The binder covered a largely hydrophobic surface of the rosid U6 snRNA-associated Sm-like protein LSm5, where a helix near the N-terminus meets several strands and their loops. All structures and binding outcomes described here were computed, not measured in an assay.

Target sequence: MANNPSQLLPSELIDRCIGSKIWVIMKGDKELVGTLRGFDVYVNMVLEDVTEYEITSEGRRITKLDQILLNGNNIAILVPGGSPESE

Starting minibinder, 93 residues: LAILGIAPEDEPYAERIVRIAADLERAVDRYGESGSLDQYEALLRRAEASWREIQSLMEAMPSITEDQMISLVFRLQVPMAQIEQMLEYLRRQ

The predicted pose of the binder on its target:
Amino acid sequence: MANNPSQLLPSELIDRCIGSKIWVIMKGDKELVGTLRGFDVYVNMVLEDVTEYEITSEGRRITKLDQILLNGNNIAILVPGGSPESE
Amino acid sequence: LAILGIAPEDEPYAERIVRIAADLERAVDRYGESGSLDQYEALLRRAEASWREIQSLMEAMPSITEDQMISLVFRLQVPMAQIEQMLEYLRRQ
Repeated sequence: MANNPSQLLPSELIDRCIGSKIWVIMKGDKELVGTLRGFDVYVNMVLEDVTEYEITSEGRRITKLDQILLNGNNIAILVPGGSPESE
Repeated sequence: LAILGIAPEDEPYAERIVRIAADLERAVDRYGESGSLDQYEALLRRAEASWREIQSLMEAMPSITEDQMISLVFRLQVPMAQIEQMLEYLRRQ
């Protein structure tokens, strides 16, 4: 069971960003930057040292979080190495 | 697509990849919890075909980077995981 992952699965490419900083754009008005620690077969993802950016009617709100669990269904775009802070 | 920094020569391929993944996601959403085992088994084969088509499209992109491939492939991984989760549930019934 656990010893037979398909070599051709898309998850093998995504595995390459474990341990790296990623930029996550959610389907709502939130974006996150954090270090990907892992994900499971259902694309539940654990990020550490997270900076959350939320677009509100009064501007962008920034929140720091130590660790979060994300459901992949709520993610629109995953960007390895990116950041909304670059100008 | 602009967020990913896709080069102009790669844009047509990237757009097709996004469309393929979105079509699969919509198919999963349409069946939802009402889908049968047979429907989800067919959907898995469709997902596998979609993966092969996406790989072929990425191989044709002259300027694509590994980070861009990861971003595009992630769009497919989400519906594929949903299909596999539903099949696991249905096969136990």

The binder's third helix supplied most of the interface, running from target Arg16 and Pro80, past Ile14 and Val43, to Tyr42. Each step introduced substitutions into the baseline, the best binder so far.

## Step 1: Positions 13, 71 and 77

With Y13H, S71A and Q77F, predicted recognition of the target continued essentially unaltered. Binder Phe77 reached target Ser11, Phe39 and Val43, but Ala71 could not keep serine's hydrogen bond to the target Leu78 backbone, and some contacts with target Tyr42 disappeared. Gains and losses may have cancelled. Binder position 13 stayed outside the interface.

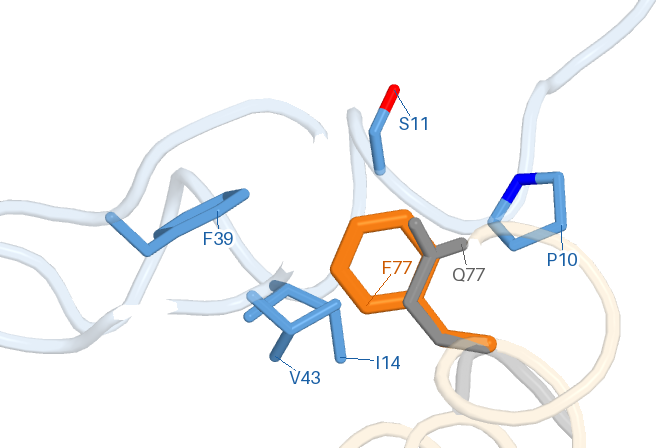
Q77F by target Pro10, Ile14 and Phe39, with the old side chain gray, the new one orange and target residues blue. The close-ups each come from a single predicted structure, whose polar contacts are dashed; the text follows the consensus of the predictions, so the two can differ.

## Step 2: Positions 70, 82 and 88

Bearing I70V, Q82L and E88Y, the binder was predicted to bind less strongly. Its Val70 kept isoleucine's partners and added target Cys17. The likelier cost lay in the other substitutions, which removed hydrogen bonds to target Asn73 and Tyr42 without replacing them.

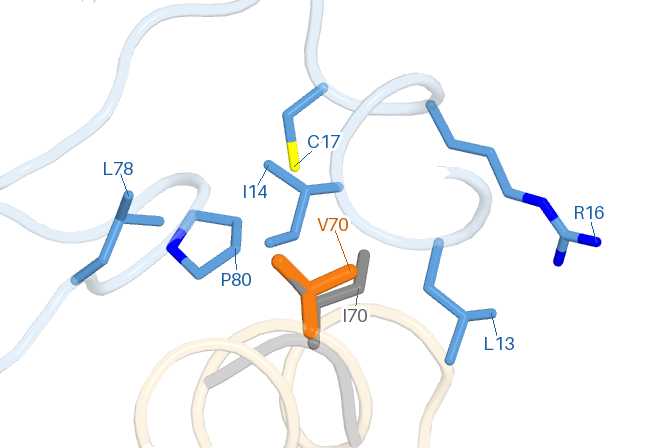
I70V among target Leu13, Ile14, Cys17 and Pro80.

## Step 3: Positions 67, 75 and 85

D67N, R75K and Q85R were evaluated together. This binder was predicted to bind more strongly and became the baseline. Its Lys75 hydrogen-bonded to the backbone of target Ala76, which arginine had only grazed, while Asn67 and Arg85 kept the contacts with target Pro80 and Tyr42. The new bond was a plausible cause, though not tested alone.

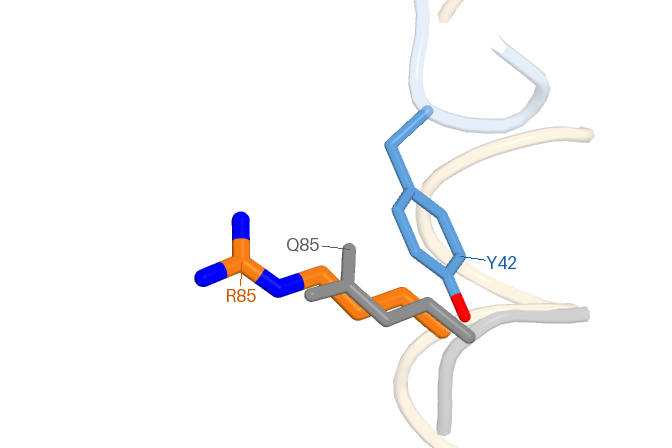
Q85R beside target Tyr42.

## Step 4: Positions 1, 85 and 88

The L1F, R85I and E88F variant bound worse in the model. Binder Ile85 still lay against target Tyr42, but Phe88 lost glutamate's hydrogen bond to it, again suggesting that this tyrosine needed a polar partner. Binder position 1 made no lasting contact either way.

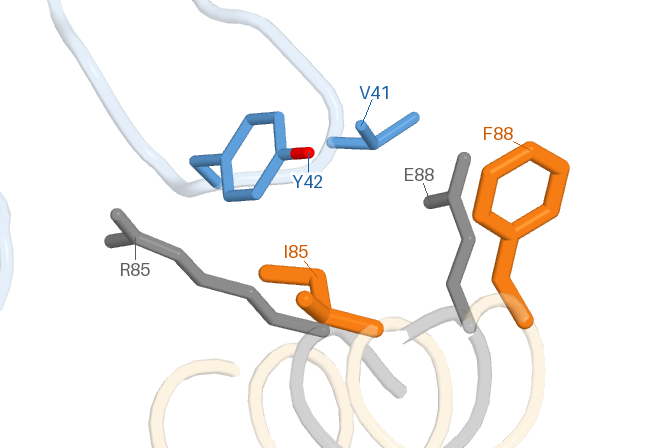
R85I and E88F near target Val41 and Tyr42.

## Step 5: Positions 51, 66 and 67

Once W51S, E66K and N67H were made, predicted recognition deteriorated sharply. The binder could not be placed reliably, so only the old contacts offered clues. Its Trp51 had covered target Leu8, Leu9 and Pro10, a span too broad for serine. Its Glu66 had formed a salt bridge with target Arg16, which lysine would probably repel.

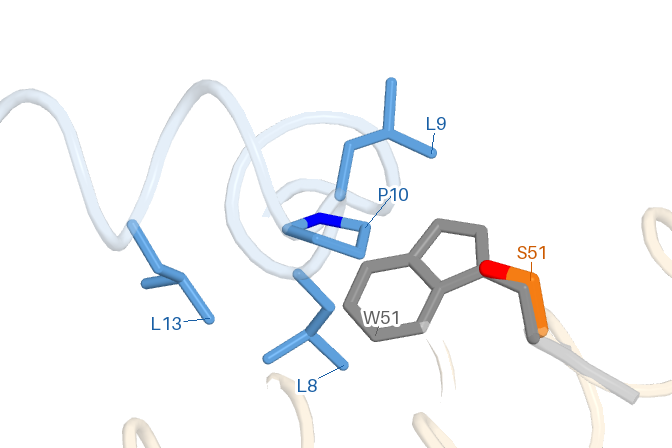
W51S with target Leu8, Leu9 and Pro10.

## Step 6: Positions 77 and 78

Carrying Q77L and V78I, the binder had about the same predicted affinity. Its Leu77 traded target Ile14 for Ser11 and Val43, while its Ile78 kept target Gly72 and also reached Val43. These rearranged contacts brought no evident advantage, and the baseline stood.

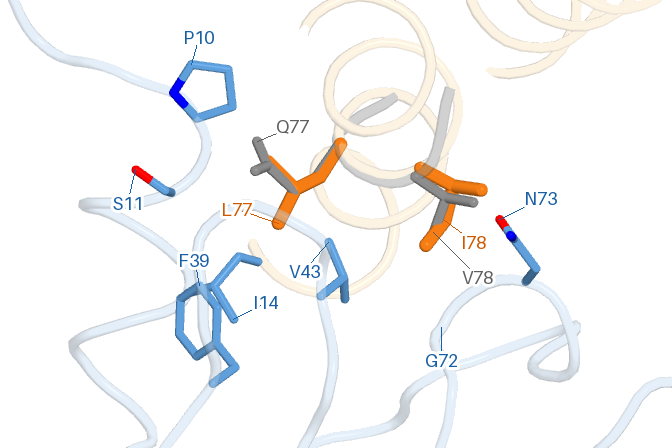
Q77L and V78I near target Ser11, Val43 and Gly72.

## Step 7: Positions 66 and 80

E66I and M80I were evaluated next, and computed binding was weaker than the baseline's. Binder Ile66 still touched target Arg16 but, lacking charge, lost the salt bridge, a likely cost. Binder position 80 also shifted from brushing target Pro10 to contacting target Met1.

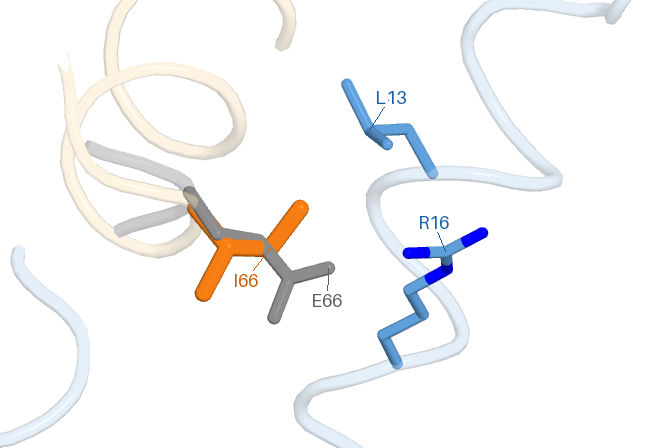
E66I beside target Leu13 and Arg16.

## Step 8: Positions 51, 75 and 77

The W51M, K75M and Q77T variant was predicted to bind far worse. Binder Met51 retained only target Pro10, and the two methionines gave up hydrogen bonds to the backbone of target Leu8 and Ala76. Binder Thr77 touched target Pro10 instead of Ile14, which binder Ile70 also lost. Several losses probably added up.

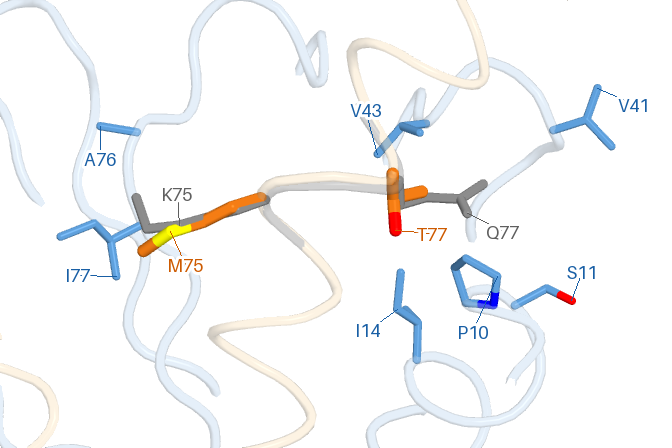
Q77T and K75M with target Pro10, Ile14 and Ala76.

## Step 9: Positions 77 and 81

With Q77L and A81G, predicted recognition improved, and both were carried forward. Binder Leu77 now engaged target Pro10, Ser11, Ile14 and Val43, a mostly nonpolar patch suited to leucine. Binder Gly81 only skimmed the target, but its neighbor Glu84 settled against target Val41 and Tyr42. Since Q77L had brought no gain alongside V78I, removing alanine's methyl group may have allowed a closer fit.

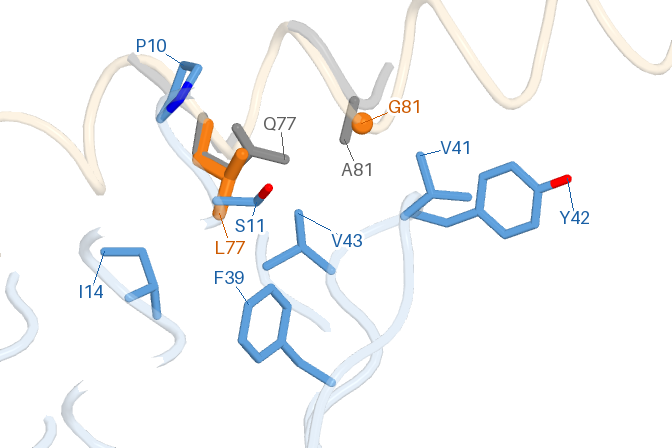
Q77L and A81G near target Ile14, Tyr42 and Val43.

## Step 10: Positions 48, 71 and 81

Bearing E48N, S71Y and G81M, the binder was expected to bind much less strongly. No trustworthy complex emerged. Binder Glu48 had made no steady contact, so suspicion fell on the bulky replacements for Ser71 and Gly81, both small residues close to the target.

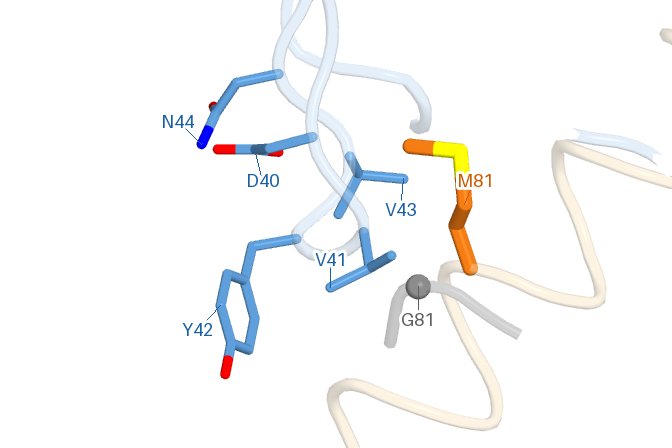
G81M with target Val41, Tyr42 and Val43.

## Step 11: Positions 4, 78 and 81

Evaluation of L4V, V78Y and G81R gave far weaker predicted binding. Yet contacts were gained: binder Val4 met target Trp23, binder Tyr78 reached target Val43, and binder Arg81 hydrogen-bonded to the target Asp40 backbone. Meanwhile, binder Ile3 left target Trp23 and Ile25, and the hydrogen bond to target Asn73 broke. Added bulk may have displaced the binder.

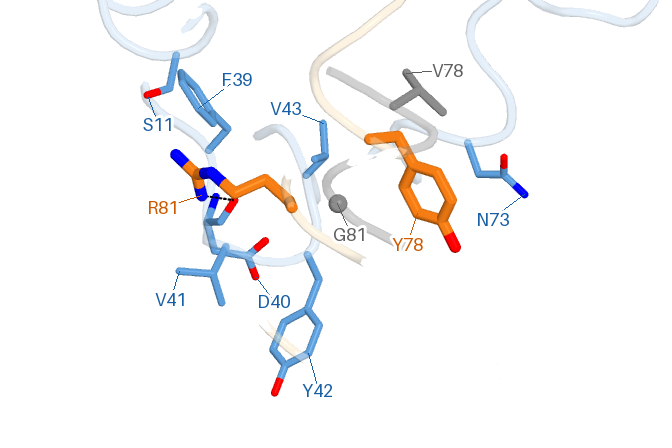
G81R and V78Y near target Asp40, Val43 and Asn73.

## Step 12: Positions 74 and 82

The F74I and Q82Y variant bound far worse in the model. Binder Phe74 had nestled among target Ile14, Val43, Met45, Ile75 and Leu78, of which the smaller isoleucine reached only Ile14 and Leu78. Binder Tyr82 also forfeited the hydrogen bond to target Asn73. Either loss could have mattered.

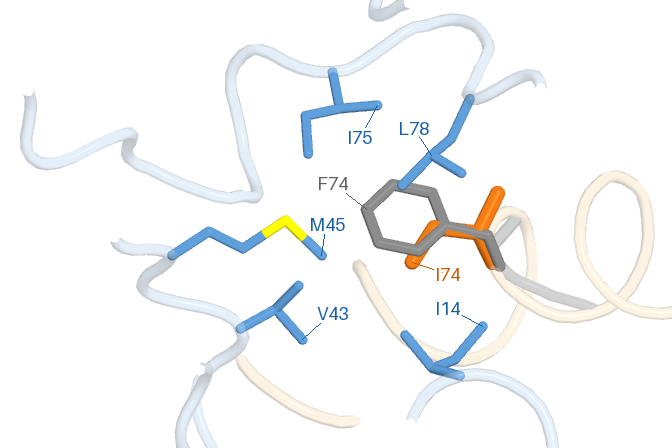
F74I among target Ile14, Val43, Met45, Ile75 and Leu78.

## Step 13: Positions 3, 38 and 88

When I3P, D38A and E88D were made, predicted recognition improved, giving a new baseline. The binder's shorter Asp88 kept the hydrogen bond to target Tyr42 and also rested against it. Binder Pro3 retained target Trp23, Ile25 and Ile77, perhaps while stiffening its own loop, and binder Ala38 lay outside the interface. Their contributions could not be separated.

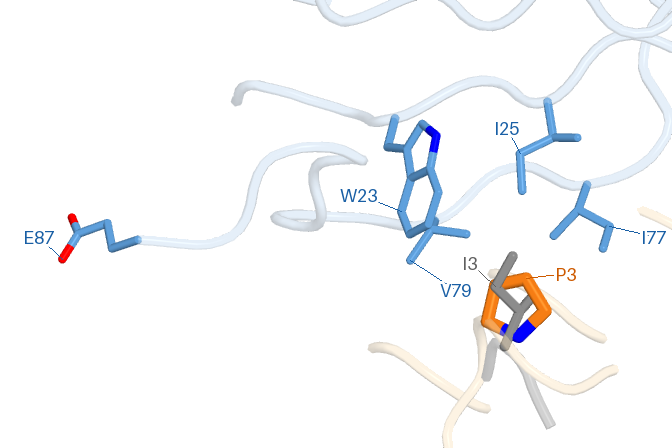
I3P beside target Trp23, Ile25 and Ile77.

## Step 14: Positions 69, 81 and 85

Carrying M69L, G81L and R85Q, the binder had much lower predicted affinity. Its Leu81 contacted target Val41 and Val43, and its Gln85 hydrogen-bonded to the target Val41 backbone. However, binder Leu77 lost target Val43, and binder Val78 lost target Gly72 and Asn73, as though bulk at 81 had wedged the helix away. Binder position 69 had no steady partner.

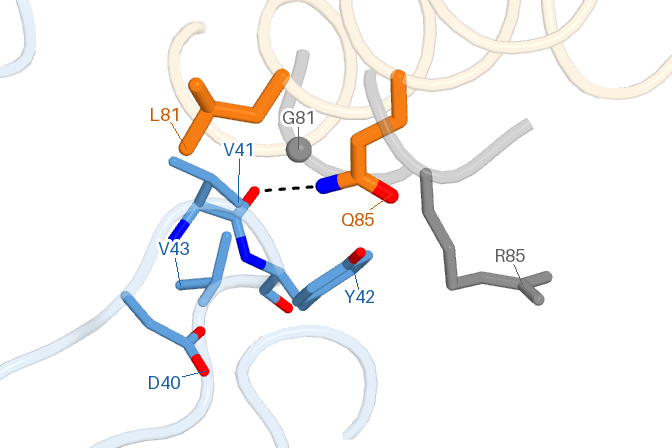
G81L and R85Q near target Val41, Tyr42 and Val43.

## Step 15: Positions 33, 81 and 84

E33P, G81A and E84R were evaluated, and modelled binding was weaker. Binder Ala81 touched target Tyr42 and Val43, but binder Arg84 lost target Val41, and packing by binder Gln82 and Asp88 loosened. Even a methyl group at 81 may have interfered, although the charge reversal or the noncontacting proline could also have contributed.

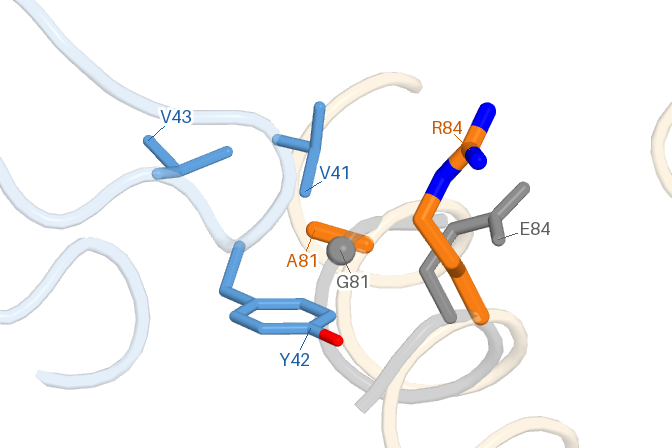
G81A and E84R beside target Val41, Tyr42 and Val43.

## Step 16: Positions 67 and 74

The N67L and F74Y variant was predicted to bind far worse. Binder Leu67 stayed against target Pro80. Binder Tyr74 gained a hydrogen bond to the target Gly72 backbone but lost target Ile14 and Met45, suggesting that accommodating its hydroxyl drew the ring from its hydrophobic seat.

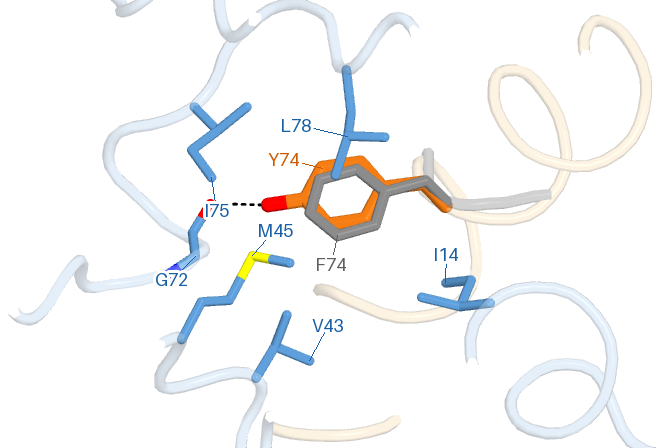
F74Y among target Ile14, Met45, Gly72 and Leu78.

## Step 17: Positions 23, 71 and 88

With D23R, S71A and D88E, predicted recognition deteriorated. Binder Ala71 lost the hydrogen bond to the target Leu78 backbone, and binder Glu88 still bonded to target Tyr42 but lost aspartate's packing. New contacts from binder Leu4 apparently did not compensate. Binder Arg23 remained off the interface.

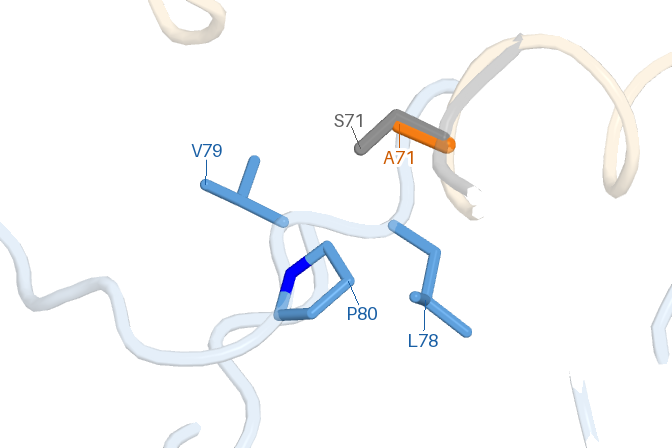
S71A beside target Leu78, Val79 and Pro80.

## What this surface favored

The best design came from step 13 and was predicted to bind far better than the start. It carried I3P, D38A, D67N, R75K, Q77L, A81G, Q85R and E88D.

Final sequence: LAPLGIAPEDEPYAERIVRIAADLERAVDRYGESGSLAQYEALLRRAEASWREIQSLMEAMPSITENQMISLVFKLLVPMGQIERMLDYLRRQ

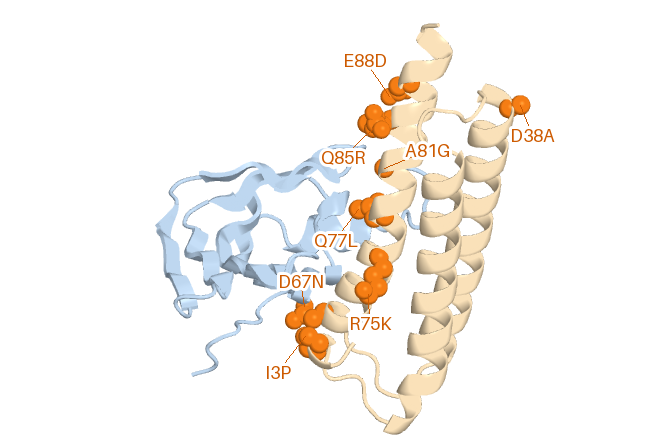
The final complex, with the target pale blue, the binder pale orange and side chains that differ from the start as orange spheres.

Because substitutions came in groups, individual preferences remained inferences. The predictions favored a hydrophobic center on the binder: Phe74 among the target's nonpolar side chains, Leu77 against target Ile14 and Val43, and Trp51 over target Leu8 to Pro10. Glycine at binder position 81 appeared to let the helix sit close.

Around this center, they favored specific polar partners. Binder Glu66 paired with target Arg16, binder Ser71 and Lys75 bonded to the target backbone, and binder Gln82 and Asp88 bonded to target Asn73 and Tyr42, respectively.

They disfavored bulk at binder position 81, smaller side chains at 51, isoleucine or tyrosine at 74, and hydrophobic replacements for those polar partners. New contacts seldom improved predicted binding when they came at the expense of established ones.